# Antibody mutations at a helical site on YbbH

How does an antibody bind a surface where charged and nonpolar side chains lie side by side? This site on the SIS domain of Bacillus subtilis YbbH, built from helices and an adjoining loop, mixes glutamates with alanine, valine, leucine and methionine. Covering nonpolar surface is generally favorable, but stripping water from a neighboring carboxylate has a cost.

All structures and binding effects described here are computed predictions, and none has been measured.

Target: AVSLLLKAHTVHFIGLGASGIVAKDAQQKWLRIHKQATAFTDTHLVASLIANADKDDIVFAISFSGETQEIVELFAMAKEKGITTISLTQFSQTSVSALADVPLYTAHSNEALIRSAATSSRLAQLFIIDVLFLGMAAEQYE

Starting antibody Fv: VH: QVQLVQSGAEVKKPGASVKVSCKASGYTNTFYNMNWVRQAPGQGLEWMGEIFNAIDYTYYDEKFQGRVTMTRDTSISTAYMELSRLRSDDTAVYYCARFALRFFPDGMYWGQGTTVTVSS VL: DIQMTQSPSFLSASVGDRVTITCRASQSVDEYVAWYQQKPEKAPKRLIYKSSTLESGVPSRFSGSGSGTEFTLTISSLQPEDFATYYCQQHYIYPTTFGQGTKLEIK

Predicted starting complex, target first:
Amino acid sequence: AVSLLLKAHTVHFIGLGASGIVAKDAQQKWLRIHKQATAFTDTHLVASLIANADKDDIVFAISFSGETQEIVELFAMAKEKGITTISLTQFSQTSVSALADVPLYTAHSNEALIRSAATSSRLAQLFIIDVLFLGMAAEQYE
Amino acid sequence: QVQLVQSGAEVKKPGASVKVSCKASGYTNTFYNMNWVRQAPGQGLEWMGEIFNAIDYTYYDEKFQGRVTMTRDTSISTAYMELSRLRSDDTAVYYCARFALRFFPDGMYWGQGTTVTVSS
Amino acid sequence: DIQMTQSPSFLSASVGDRVTITCRASQSVDEYVAWYQQKPEKAPKRLIYKSSTLESGVPSRFSGSGSGTEFTLTISSLQPEDFATYYCQQHYIYPTTFGQGTKLEIK
């Protein structure tokens, strides 16, 4: 995943609802290492971008459940246009991850220790984004 | 304009299969989805699953997993739903429906319905 | 799966009445609720999608509202052609699910 992200012209992050915060965080981190990135909380604008996108762009969707209907529709459109798709979902076979060219997953969590699923999923998503960001930053040092 | 025309009514015996067709007329674009919804007599709407036209992807409600197959033939703009190992409680009107993708202006379309009666 | 629960199941009203039908989701569906009208022996017709967006050609007496888990369909002044069965639907995550229906009858 890191090598694909380093070579991309622009990474378009999309996160609906609470995942939008994670998408914006990722964009800010990409900008710190001088990589082009956008962040969207609504698929409408991303669909327009995909219709006219550079084939070297990446659509990176953040969907904890992996069952968001609009993300599946967006990925179907991206795949038809030959745009690379990356997903970040729970660690499971889901509709979104099945359509992703590179499926990424949050680590399993102990459900008994976590009472606010939305908060825990955001923290897990941010951790994966940080791992990717640090991997990219390390490669740029070299 | 887009219209969805379904195949005619069917009478089947338990254990048989039925294959319902849904032909789209008018413009068919590569990003539409086709949903299948059934309604037993006097009952509510029950979603069965979805197939995308542009890619080979389907999602089946778990109630029908293993018995339902949804396919499409893009050359004749037709989607199919096949339900196997029919039971009497599969008696229903079966609809195809295009739940419009938000990215397209086509709106919402339903087929006229196909009555499937399963009786011994 | 997200369960959609409508209330009431039956509603009796007179022409001119203001009618409200409620739909509750078992978990958040953001704004992704649609409302359908179905008359006997006809296919359903979508009235509203994404909670409050009126379909083209649908009379302005129909309106929708809500987000998260609670949604309403309102008919501001009931007309004779509005007597039908109404369904809500979440279209947020798979599998998509319908409410059980609300039959609106003439009083």

Binder residues are marked HC (heavy chain) or LC (light chain) and numbered sequentially along each chain. Each candidate is compared with the parent sequence, the best design up to that point.

## Candidate 1: HC Y57F

With HC Y57F, this binder is predicted to grip the target better. The CDR-H2 tyrosine hydrogen-bonds to target S95 and rests against L99. Phenylalanine gives up that bond but touches both residues and target V72 as well, suggesting that nonpolar fit matters more here than the hydroxyl. This candidate becomes the parent sequence.

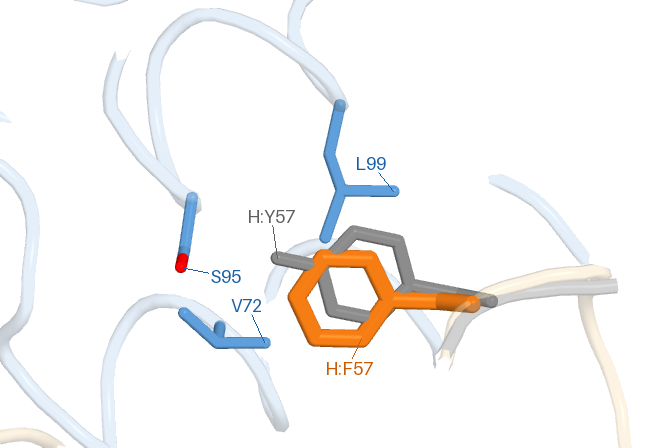
HC Y57F, with the old side chain in gray, the new one in orange and target V72, S95 and L99 in blue. Throughout, dashed lines are the polar contacts of just the one model drawn; the text goes by what most predictions agree on, which may be fewer bonds.

## Candidate 2: HC F52Y/LC I93L

For this binder, HC F52Y/LC I93L is predicted to help binding. In CDR-H2, either ring lies against target V72, E73 and A76. In CDR-L3, leucine keeps the contact with target E67 and the backbone hydrogen bond to Q69, and also reaches T68. That added packing may contribute, but neither mutation is tested alone. Both are carried forward.

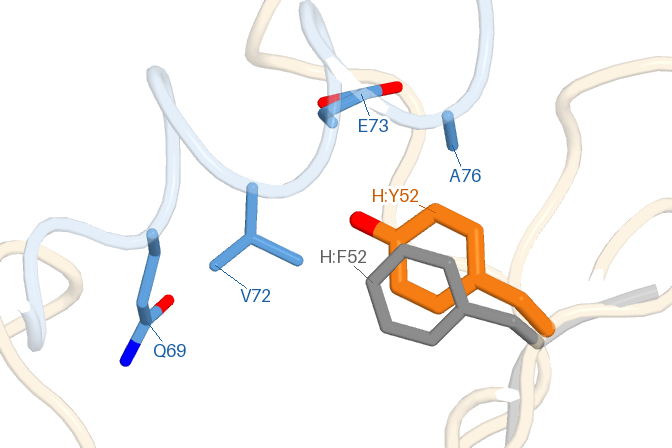
HC F52Y with target Q69, V72, E73 and A76.

## Candidate 3: HC I55L/LC H91N

The thing to know about HC I55L/LC H91N is that it leaves the modelled interaction essentially alone. HC L55 in CDR-H2 stays on target A76 and trades L99 for K79. LC position 91 in CDR-L3 only grazes target Q69 with either side chain. New hydrogen bonds elsewhere, to target E73 and H44, bring no net gain, and the parent sequence stands.

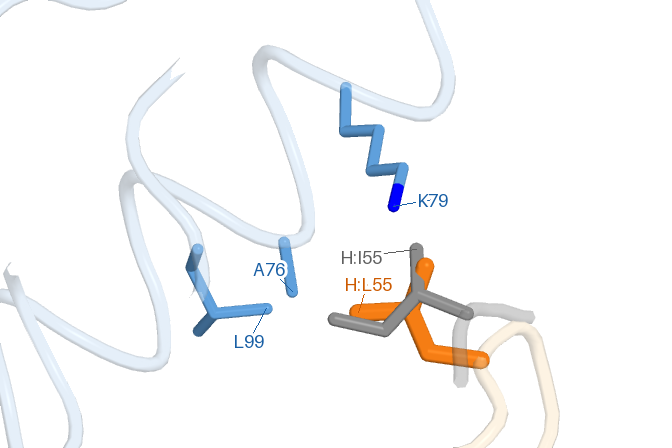
HC I55L with target A76, K79 and L99.

## Candidate 4: HC F31L/LC H91D

With HC F31L/LC H91D, the computed grip on the target improves. The CDR-H1 leucine covers target A76 and M77 as phenylalanine did, and LC D91 remains at the fringe of target Q69, so the local contacts do not explain the gain.

Elsewhere, HC R102 gains a backbone hydrogen bond to target H44, HC F104 meets target M77 and LC Y94 meets target S95, while HC Y52 leaves target V72 and E73. The benefit may come from this resettling, though it cannot be assigned to either mutation. Both join the parent sequence.

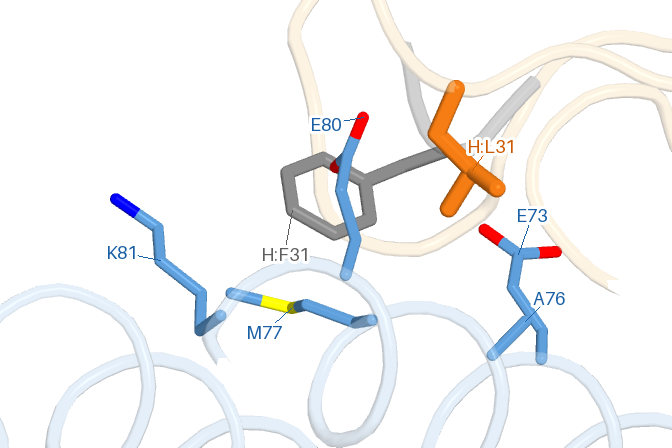
HC F31L with target E73, A76, M77, E80 and K81.

## Candidate 5: HC I55V

HC I55V is binding-neutral in the prediction. Valine is a carbon smaller than isoleucine yet still reaches target A76 and L99, so this nonpolar patch apparently does not need the extra bulk. The parent sequence keeps isoleucine.

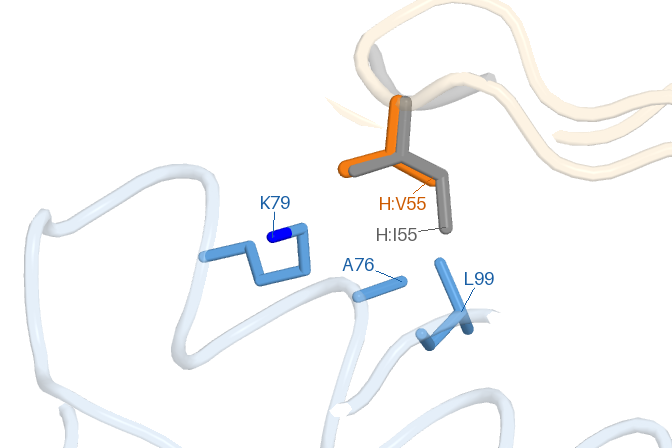
HC I55V with target A76, K79 and L99.

## Candidate 6: LC D30S

LC D30S leaves the predicted interaction much as it was. Neither residue makes lasting contact with the target from this CDR-L1 position. Removing a negative charge could help near an acidic surface, but this one is probably too distant to matter. The mutation is dropped.

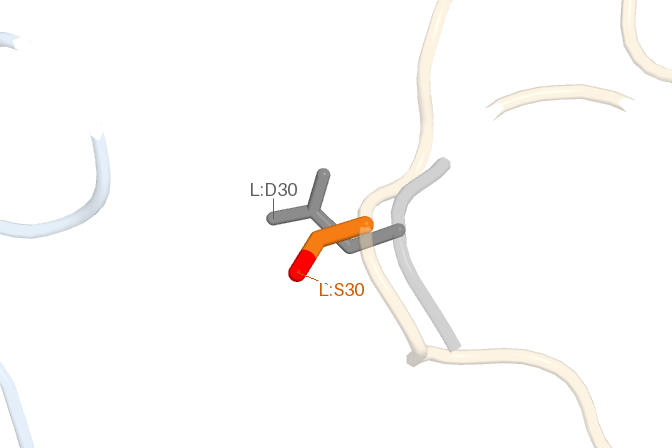
LC D30S, with no target residue near enough to draw.

## Candidate 7: HC N33K/I55V

With HC N33K/I55V, this binder is expected to grip about the same. Lysine forms a salt bridge with target E73 from a CDR-H1 position that had no stable contact, and valine again holds target A76 and L99. Meanwhile, hydrogen bonds from HC T30 to target E80 and from HC R102 to target H44 disappear. These losses, or the cost of desolvating the charges, may cancel the new ion pair. Neither mutation is kept.

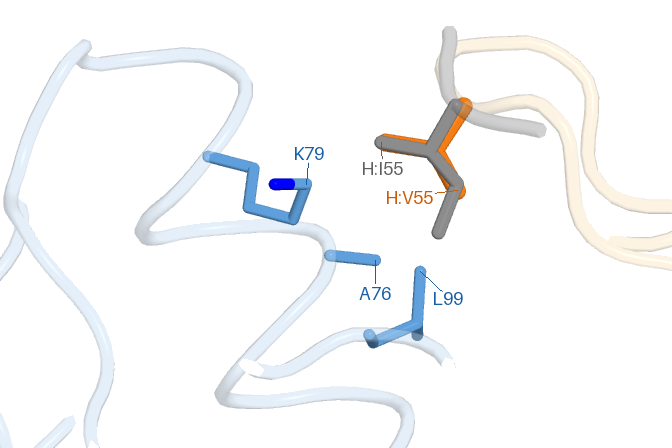
HC I55V beside target A76, K79 and L99.

## Candidate 8: HC A54V/LC Y94S

For this binder, HC A54V/LC Y94S greatly hinders predicted binding. HC A54 in CDR-H2 sits against target E80, whereas the bulkier valine hardly meets it. In CDR-L3, serine preserves the main-chain hydrogen bond with target E67 and hydrogen-bonds to Q69, but loses the tyrosine's packing against Q69, V72 and S95.

HC F57 also slips off target V72, and HC I55 off target L99. Poorer coverage of this nonpolar patch is a plausible cause, and either mutation could be responsible. The parent sequence is retained.

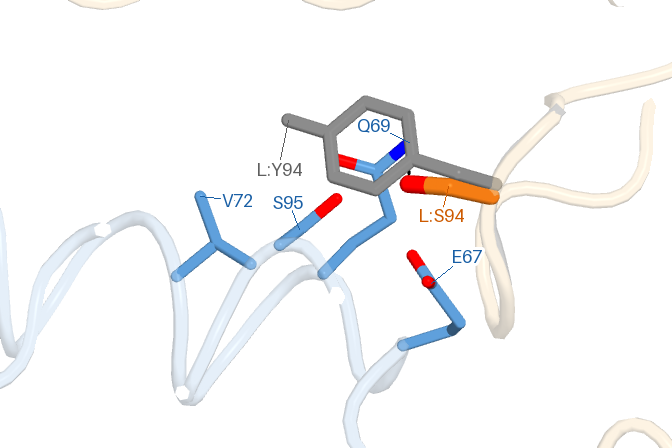
LC Y94S with target E67, Q69, V72 and S95.

## Candidate 9: HC N29S

The thing to know about HC N29S is that it hardly alters the computed interaction. Both small polar residues lack a consistent target partner at this CDR-H1 position, which probably explains the indifference. Asparagine stays.

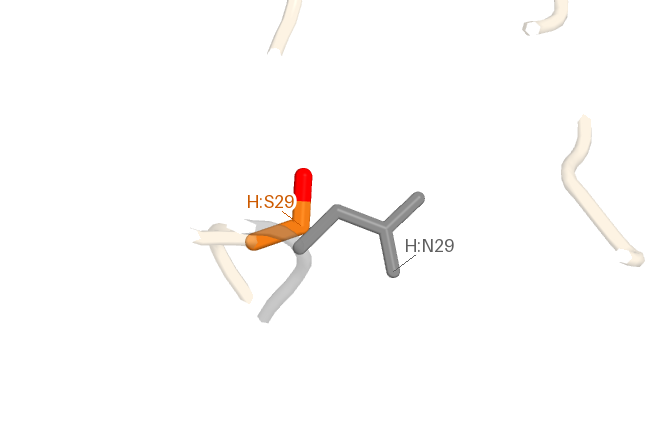
HC N29S, with no target residue close enough to show.

## Candidate 10: HC F103H

With HC F103H, this binder is predicted to grip far worse. In the parent sequence, this CDR-H3 phenylalanine nestles among target T43, H44, A47, E70, E73, L74 and M77, bridging helical segments. Histidine is smaller and more polar, and likely pays more to be buried there. The mutant cannot be placed reliably on the target, so this inference rests on the old contacts alone. Phenylalanine is retained.

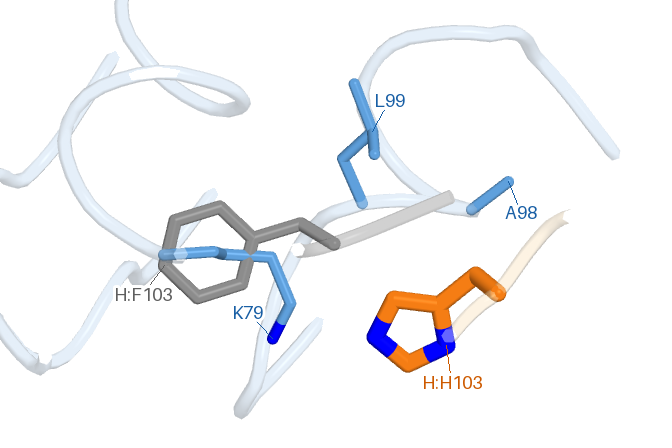
HC F103H, with the old binder overlaid on the new pose and target K79, A98 and L99 drawn.

## Candidate 11: LC Y32N

LC Y32N is predicted to be binding-neutral. The CDR-L1 tyrosine leans on target E70 and hydrogen-bonds to it, while asparagine scarcely reaches it. Water may replace that hydrogen bond at little cost. The parent sequence is unchanged.

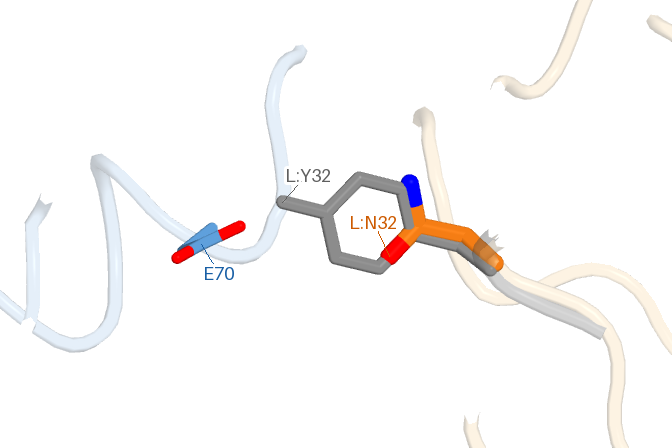
LC Y32N with target E70.

## Candidate 12: HC L101T/R102K

HC L101T/R102K leaves the modelled strength of the interaction about where it was. In CDR-H3, threonine keeps leucine's contact with target E73 and adds a hydrogen bond to it. Arginine engages target H44, Q69 and E70 and forms a salt bridge with E73, whereas lysine lies against T43 and H44, hydrogen-bonding to T43. One polar network seems able to stand in for another. Neither mutation is adopted.

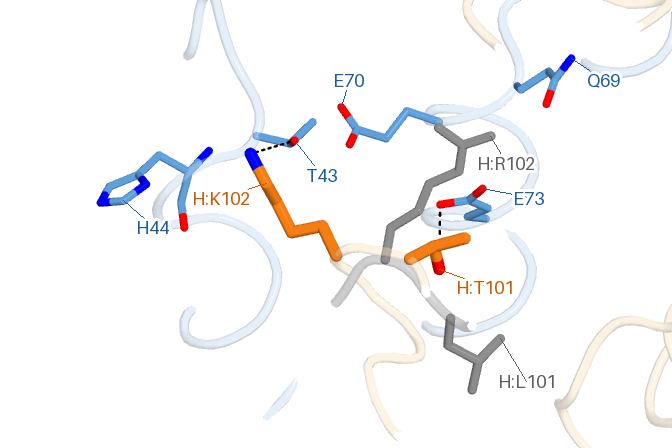
HC L101T/R102K with target T43, H44, Q69, E70 and E73.

## Candidate 13: HC I55V/LC D91K

With HC I55V/LC D91K, the predicted grip is about the same. Valine keeps target A76 but here loses L99. Lysine reaches target Q69 and hydrogen-bonds to it, unlike the shorter aspartate, while HC R102 lets go of that same residue. The glutamine has exchanged partners, which may be why the charge reversal achieves so little. The parent sequence stands.

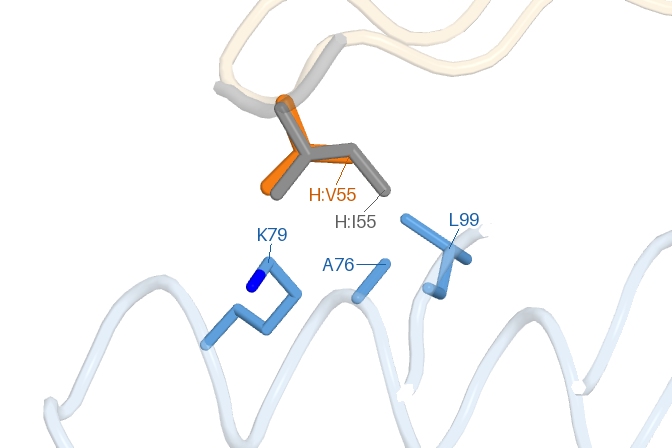
HC I55V alongside target A76, K79 and L99.

## Candidate 14: HC T30S/LC E55D

For this binder, HC T30S/LC E55D is computed to be binding-neutral. Serine retains a hydroxyl in CDR-H1 and the hydrogen bond to target E80. In CDR-L2, neither acidic residue holds a contact with the target. Both mutations preserve the local chemistry, and neither is carried forward.

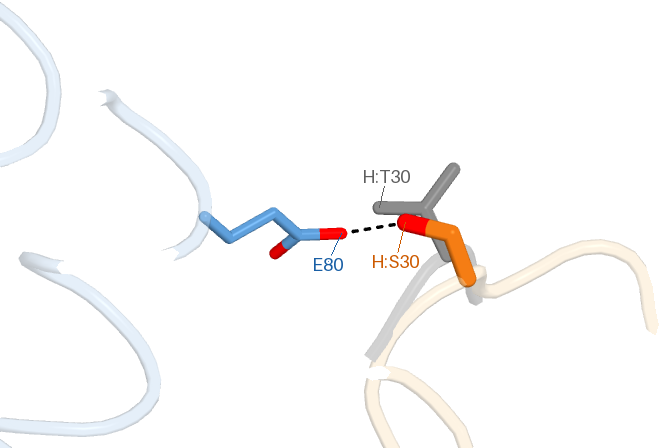
HC T30S with target E80.

## Candidate 15: HC Y59Q/LC K50L

The thing to know about HC Y59Q/LC K50L is that it makes little difference to predicted binding. The CDR-H2 tyrosine only brushes target E67 and S95, whereas glutamine hydrogen-bonds to S95. LC position 50 in CDR-L2 has no regular partner before or after. The new bond may be offset by HC F57 shifting from target V72 and S95 toward A98. The parent sequence stays.

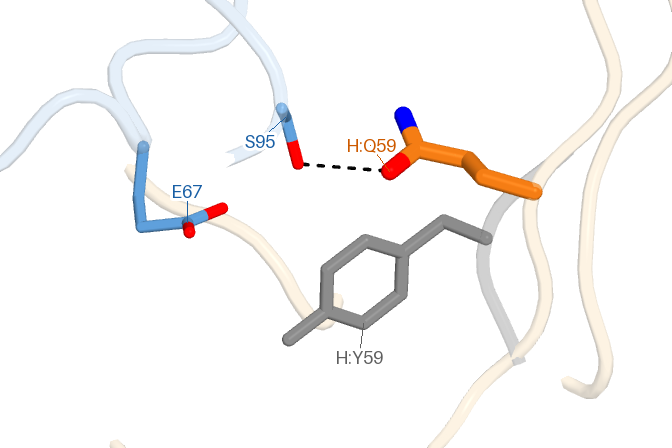
HC Y59Q with target E67 and S95.

## Candidate 16: LC Y94M

With LC Y94M, this binder is expected to grip about as well. Methionine keeps the main-chain hydrogen bond with target E67 and lies along E67 and Q69, giving up V72 and S95. An aromatic ring therefore seems unnecessary here. The large predicted loss in candidate 8 could reflect serine's small size, HC A54V or both. Tyrosine is kept.

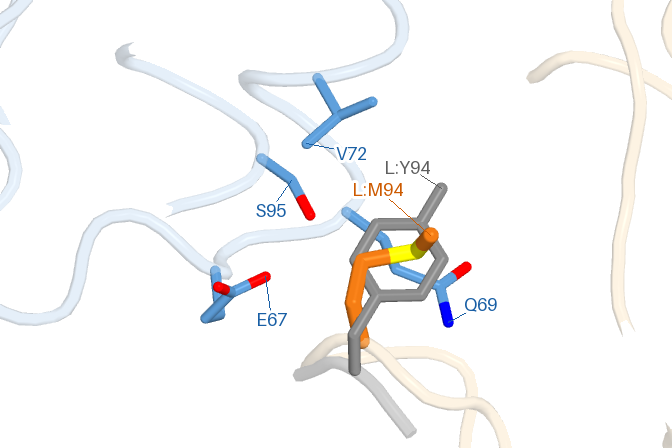
LC Y94M with target E67, Q69, V72 and S95.

## The resulting design

Candidate 4 is the best overall, carrying HC F31L/F52Y/Y57F and LC H91D/I93L. It is predicted to bind far better than the starting antibody, with moderate confidence in the modelled interface.

Final sequence: VH: QVQLVQSGAEVKKPGASVKVSCKASGYTNTLYNMNWVRQAPGQGLEWMGEIYNAIDFTYYDEKFQGRVTMTRDTSISTAYMELSRLRSDDTAVYYCARFALRFFPDGMYWGQGTTVTVSS VL: DIQMTQSPSFLSASVGDRVTITCRASQSVDEYVAWYQQKPEKAPKRLIYKSSTLESGVPSRFSGSGSGTEFTLTISSLQPEDFATYYCQQDYLYPTTFGQGTKLEIK

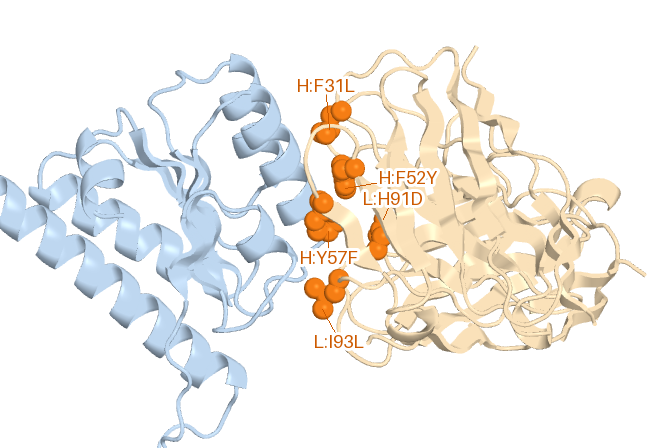
The final complex, with the target in pale blue, the binder in pale orange and side chains that differ from the start as orange spheres.

## What this target wants from a binder

The predictions favor nonpolar coverage of the target's helices. The clearest evidence is for phenylalanine at HC 103, between the segments bearing target H44 and L74, and at HC 57, against target V72 and L99. HC L31, Y52 and I55 gather around target A76, and valine serves about equally at HC 55. The support for HC L31 and Y52, like that for LC D91 and L93, comes only from paired mutations.

LC positions 92 to 94 hold target E67 and Q69 through backbone hydrogen bonds, with a sizeable side chain, tyrosine or methionine, suiting LC 94. Polar residues such as HC T30 and R102 meet the glutamates, but candidates that add side-chain hydrogen bonds or a salt bridge show no net predicted gain.

The predictions argue against histidine at HC 103, and against combining valine at HC 54 with serine at LC 94. Despite the site's many charges, they favor preserving close packing over adding polar partners.